Cadherin-11 poses a problem of mixed chemistry. This site on its human cadherin domain sets greasy side chains and exposed strand backbone among arginines and acids, so a binder must cover the nonpolar parts while accommodating the charges. The binder here is a helical miniprotein of 85 residues. All structures and effects on binding are computed, not measured, and may be mistaken.

Target sequence: LAPSYIHEVQENAAAGTVVGRVHAKDPDAANSPIRYSIDRHTDLDRFFTINPEDGFIKTTKPLDREETAWLNITVFAAEIHNRHQEAKVPVAIRVLDVNDNAP

Starting binder: SNVDRRAIDELAERADRFADNVIMEDFKRSLLYDISDELLLTDDQNYIRKNLMWMRDVFEDLRDKGIAPERAQRMIDMINALLAQ

Modelled complex:
């Protein structure tokens, strides 16, 4: 089982705001590099994207905590040419309320 | 030189439609969506070129496996034209 990740992001943060990073290590990666992607079934509204090379997760649009306080996504880590060696990494993302920081 | 912003946006839309309409492994479909999103979010030409090469790798794998190979080849041709700029 892959380790889980918990990250936070402020609601209404601009598109492209870095949320966090996943990293998967594969001893067989010497044949072909690991690429990351988000399992789209776990992010149907496409709130997040991931850099395929380094595993940094970013927002694609502002988030509304009243609608979504927690998002649970799965990240794939696999070689492009080898479909049977994918790792699935659970990532929990907490959306922080702007009102928690208001004066 | 810089890859044209409008051409990048059009490529991303076509890749999304490909991923929407062609049966493939979940990892590859998700990767096409993520690359498309990264292309739309960045103005960094080096990172754009990296994402274009990664997208081409996916389409080459799909073509070689016989998954919509004529459509995959058209995507490869578009990517190569952009990379040649």

Every swap is in the binder. Each trial is compared with the working design, the best so far, which changes only when a trial beats it.

## Trial 1

What does V58I do in helix 3? It is predicted to be harmless, with no real gain. Valine rests against target I80, whereas isoleucine finds no steady partner, so this contact seems dispensable. V58 stays.

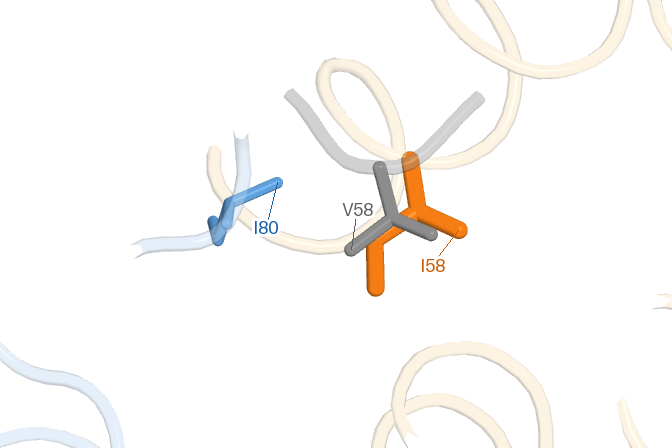
V58I near target I80, with the old side chain gray, the new one orange and target residues blue. Each close-up shows one of several predicted models, with close polar atoms joined by dashes; the text goes by what most predictions agree on, which may be fewer bonds.

## Trial 2

How does F27L fare in helix 2? The variant is a far poorer predicted binder. Phenylalanine lies against target R35, F76 and A78; with leucine, no reliable complex emerges. This version of the binder probably depends on the ring's broad surface.

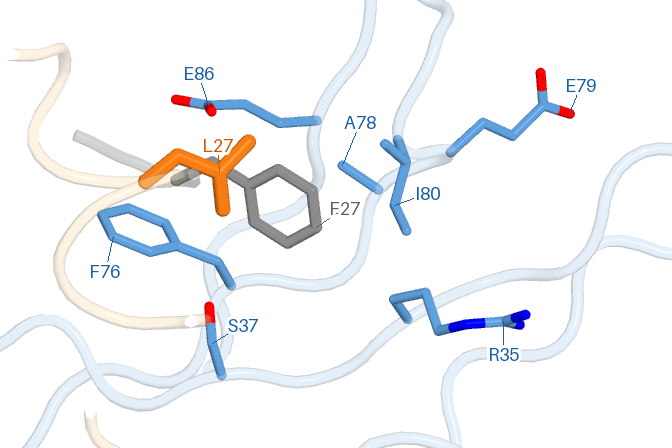
F27L among target R35, F76 and A78.

## Trial 3

What follows from W54D in helix 3? The swap is predicted to be harmful. Tryptophan covers target R35, P52 and E53. Aspartate forms a salt bridge with R35, but leaves P52 and puts negative charge near E53, which loses its bridge to binder K50. The new ion pair apparently cannot replace the ring.

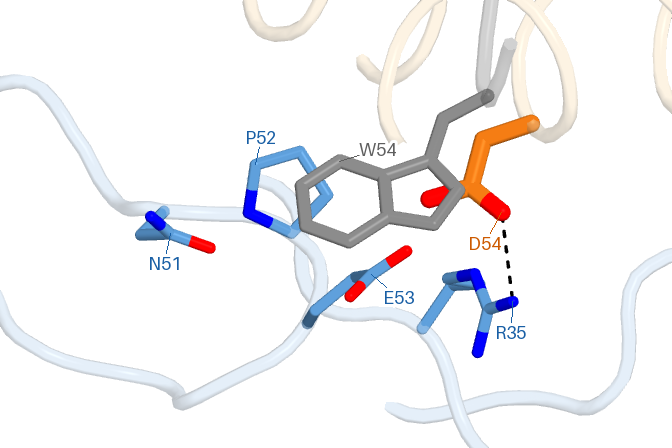
W54D beside target R35, P52 and E53.

## Trial 4

How does S30N compare in helix 2? It is inferior by the score. Asparagine keeps serine's hydrogen bonds to the backbone of target I38 and R40, but leans on I38, D39 and R40 instead of F76. Binder D26 also leaves F76, and the K50 bridge goes. A small side chain probably fits better.

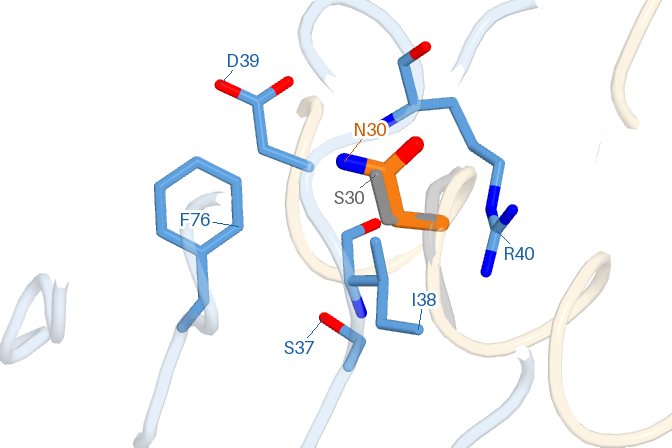
S30N with target I38, D39, R40 and F76.

## Trial 5

What happens with L41F in helix 2? It is predicted to be very harmful. Leucine sits against target T60, while the phenylalanine variant has no dependable placement. The rigid ring may be too bulky here.

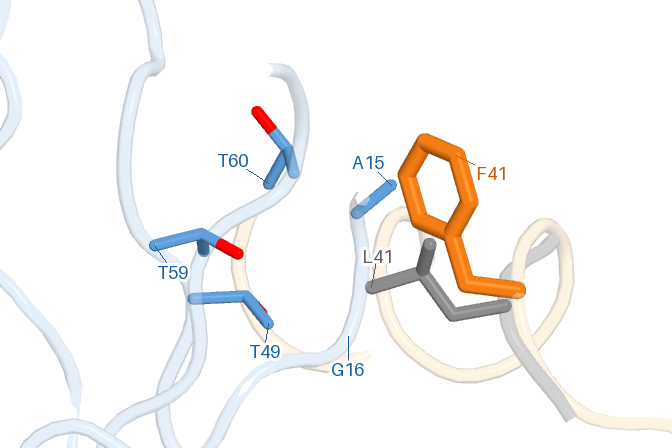
L41F laid onto the earlier pose, near target T49 and T60.

## Trial 6

What is the effect of Y33F in helix 2? The result is a better predicted binder and becomes the working design. Both rings lie against target R40 and R46, so the hydroxyl seems unnecessary. A backbone hydrogen bond to R46 and binder E25's salt bridge to target R83 drop out, leaving the gain unexplained by contacts.

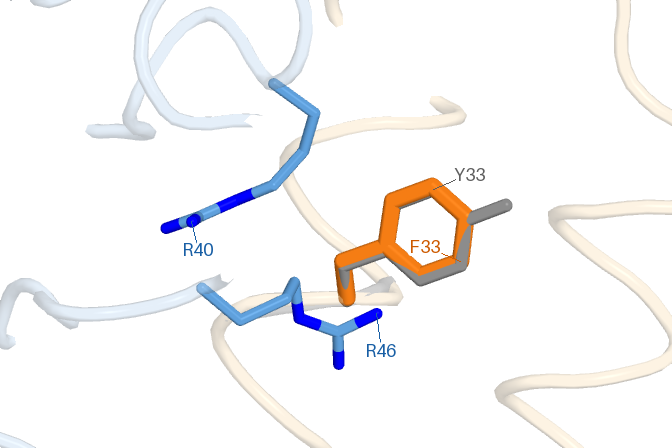
Y33F against target R40 and R46.

## Trial 7

How does F27K fare? By the score, it is far inferior. The ring's contacts with target R35, S37, F76 and A78 give way to an uncertain binding arrangement. With the rest of this binder unchanged, a flexible, charged chain seems unable to replace it.

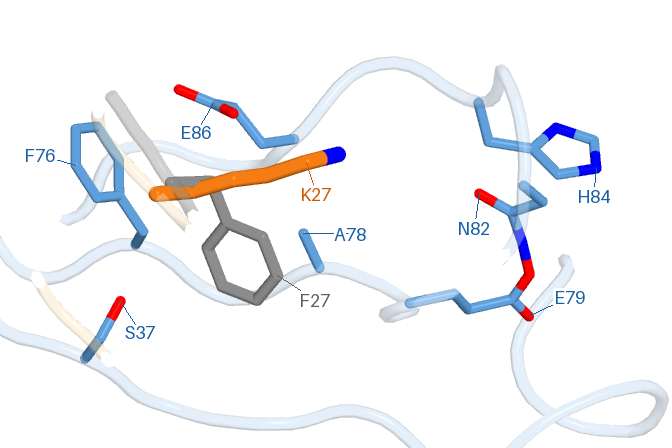
F27K near target S37, F76 and A78.

## Trial 8

What does R17E do in helix 1? This is a poorer predicted binder. Neither residue holds a steady target contact, so the interface offers no explanation. Reversing the charge might affect the binder's own fold.

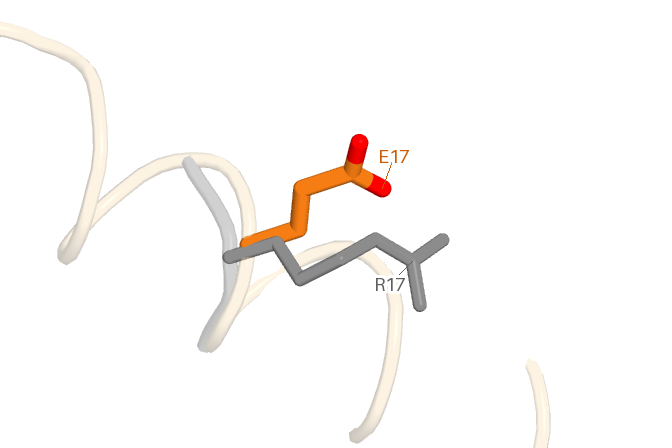
R17E, with no target residue close enough to draw.

## Trial 9

What happens when V3I, F27K and D34T come together? The combination is superior by the score, and all three enter the working design.

Position 3, in a loop, stays clear of the target. K27 retains only target A78 from the ring's contacts. In helix 2, T34 keeps aspartate's contacts with target S37 and I50 and its hydrogen bond to the I38 backbone, but gives up the R40 salt bridge and the bond to T49. Binder L31 gains target R35, while S30 loses its bonds to the target backbone. No single swap can take the credit, but the predicted cost of K27 evidently depends on its surroundings.

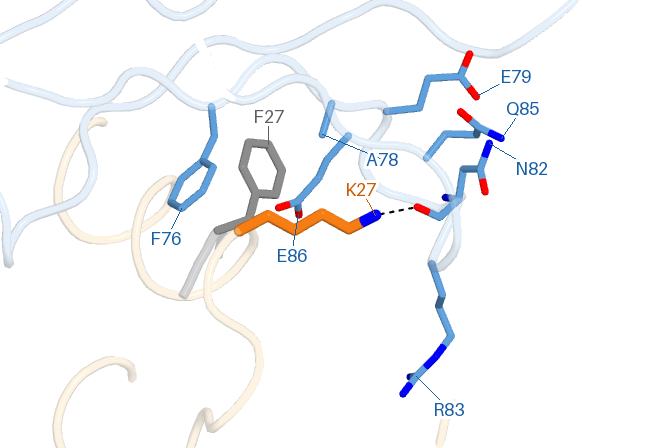
F27K near target F76, A78 and E86.

## Trial 10

How do L31I, L41F and N51Q fare together? They make a much poorer predicted binder. In helix 2, I31 keeps only I80 of leucine's target partners R35, S37, P52 and I80, and F41 holds target T60 but loses T49. Binder Q51, in helix 3, settles against target P52, which asparagine only grazes. Thinner packing may be responsible, though the blame cannot be divided.

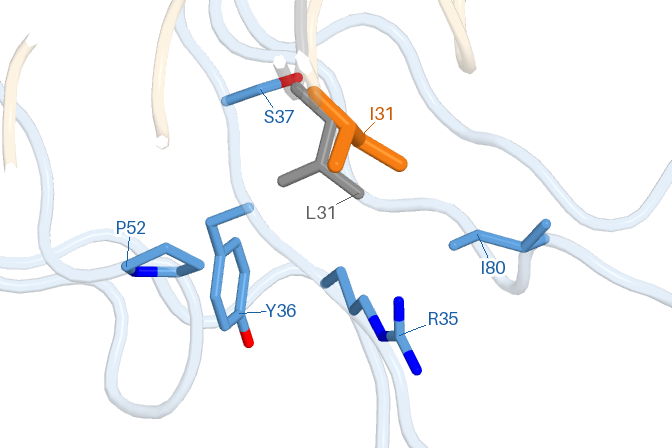
L31I among target R35, S37, P52 and I80.

## Trial 11

What comes of E38D in helix 2? The shorter acid is predicted to be harmful. Glutamate hydrogen-bonds to target T49 and forms a salt bridge with target K58. Aspartate makes neither link and only brushes the surface, suggesting that reach matters as well as charge.

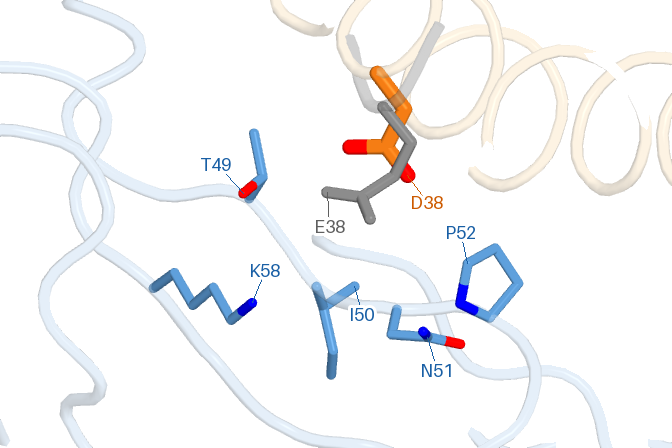
E38D near target T49, I50 and K58.

## Trial 12

How does W54Y compare? It proves inferior by the score. Tyrosine keeps target R35, P52 and E53 and adds a hydrogen bond to E53, but binder E38 and K50 lose their salt bridges. Tryptophan's larger ring may seat the helices better.

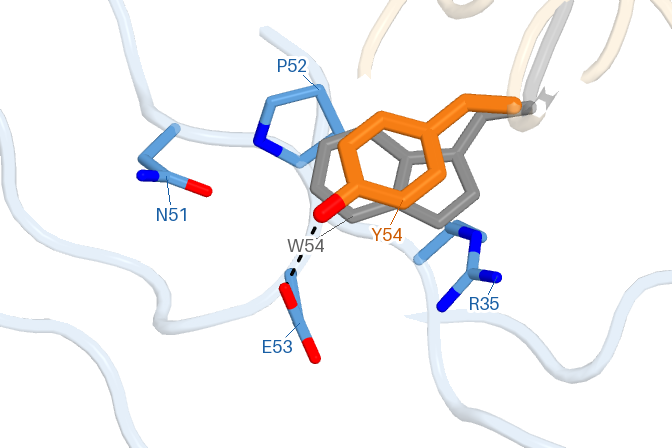
W54Y against target R35, P52 and E53.

## Trial 13

What does T34R do? It is predicted to be strongly harmful. Threonine nestles against target S37 and I50 and bonds to the I38 backbone. Arginine keeps S37 but reaches F76 and forms a salt bridge with E86 as the binder shifts, and binder L31 loses target R35 and S37. The long chain probably cannot fit where threonine sits.

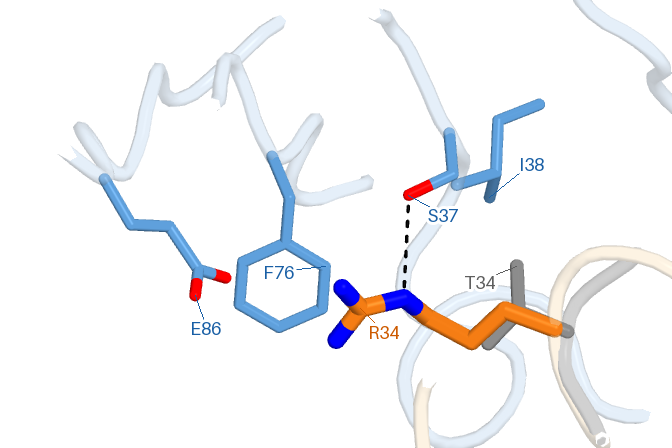
T34R with target S37, I38, F76 and E86, the old binder laid onto the new pose.

## Trial 14

What follows from L31F? The swap is predicted to be harmless, though no improvement. Phenylalanine touches the same target R35, S37, P52 and I80, while contacts elsewhere are both gained and lost. This patch seems to accept either hydrophobic side chain. L31 stays.

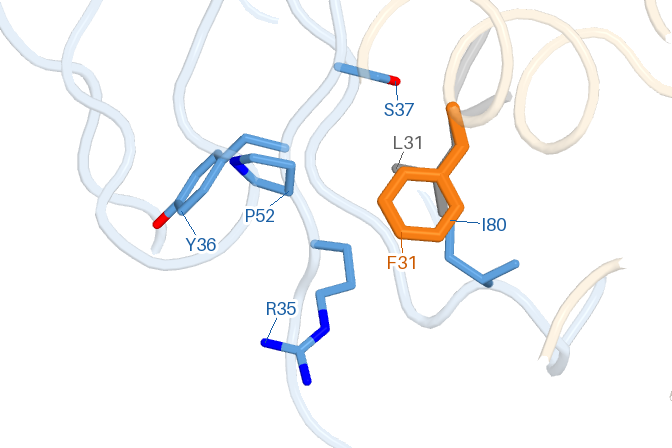
L31F among target R35, S37, P52 and I80.

## Trial 15

How does D26E fare in helix 2? It is predicted to be helpful and joins the working design. Aspartate rests on target F76, whereas glutamate only skims H41 and F76. Binder K27 gains contact with target I80 and a hydrogen bond to the E79 backbone, although binder K28 loses its bond to I80 and E25 nears the like-charged target E86. The benefit may be indirect, through a better seated lysine.

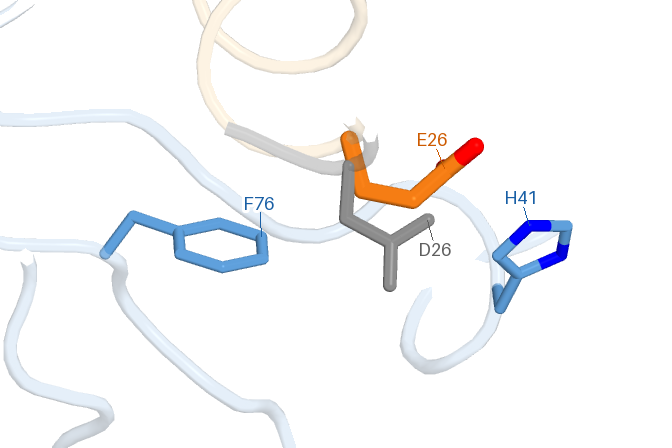
D26E near target H41 and F76.

## Trial 16

What is the effect of L31R? The variant is a far poorer predicted binder. Leucine's contacts with target R35, S37, P52 and I80 give way to no credible complex. Positive charge probably suits neither the greasy patch nor neighboring R35.

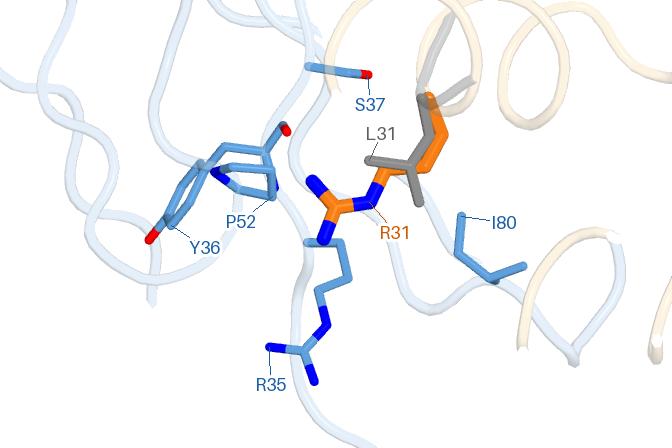
L31R laid onto the earlier pose, near target R35, S37, P52 and I80.

## Trial 17

What happens with N51E on the binder? The score rates it far inferior. Asparagine makes only glancing contact with target P52, yet glutamate leaves the binder without a reliable placement. Repulsion from target E53 is possible, but the contacts do not establish a cause.

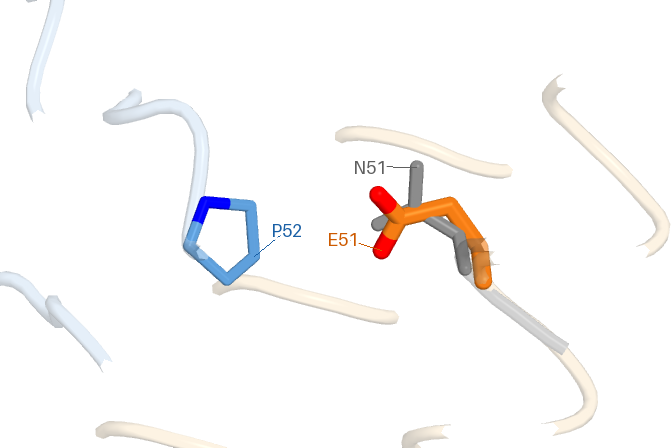
Binder N51E near target P52.

## Trial 18

How do S30L, L31Y and K65L fare together? The set is predicted to be very harmful and is not kept. L30 touches target D39 and F76 but cannot make serine's hydrogen bonds to S37 and the I38 backbone. Y31 bonds to target R35 but leaves S37. In helix 3, L65 loses lysine's bond to the target H81 backbone. Binder K27 also leaves target F76 and A78. Several of these losses could contribute.

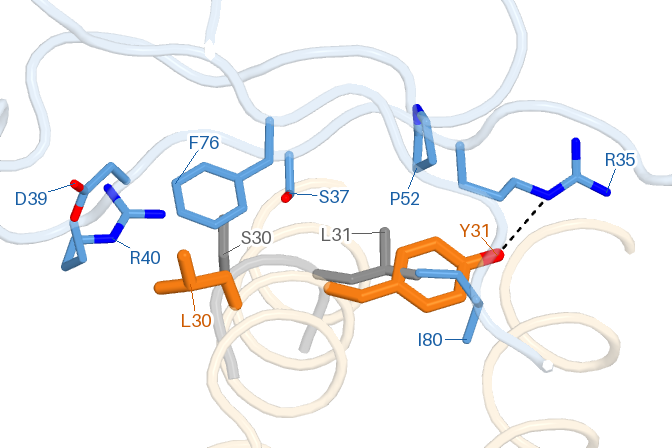
L31Y and S30L with target R35, S37, D39, P52, F76 and I80.

## What the target wants

The best design overall comes from trial 15. It carries V3I, D26E, F27K, Y33F and D34T, and is a far better predicted binder than the start, with a confidently modelled interface.

Final binder: SNIDRRAIDELAERADRFADNVIMEEKKRSLLFTISDELLLTDDQNYIRKNLMWMRDVFEDLRDKGIAPERAQRMIDMINALLAQ

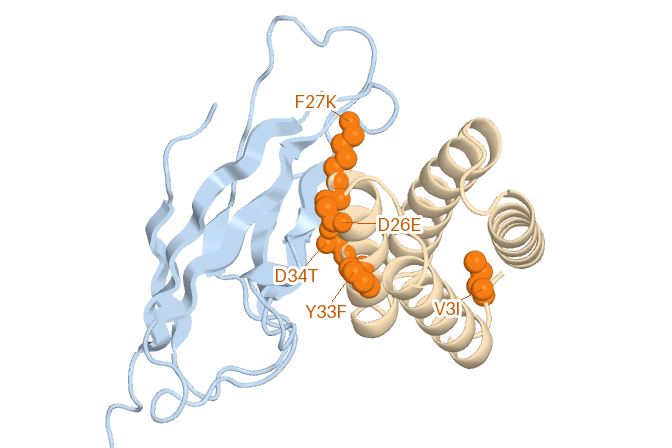
The final complex, with the target pale blue, the binder pale orange and side chains that differ from the start as orange spheres.

Helix 2 carries most of the interface. The predictions favor leucine or phenylalanine at binder position 31, over target P52 and I80, flanked by compact polar S30 and T34 bonding to the strand at target I38. They favor phenylalanine at 33 against target R40, glutamate at 38 to reach target T49 and K58, leucine at 41 against target T60, and glutamate at 26. Position 27 depends on context: it prefers phenylalanine at first, while lysine succeeds only alongside other swaps. In helix 3, tryptophan at 54 best covers target R35, P52 and E53.

The predictions argue against arginine at binder positions 31 and 34, extra bulk at 30 and 41, a shorter acid at 38, and acids at 17, 51 and 54. They give little reason to trade a close fit for one new salt bridge or hydrogen bond.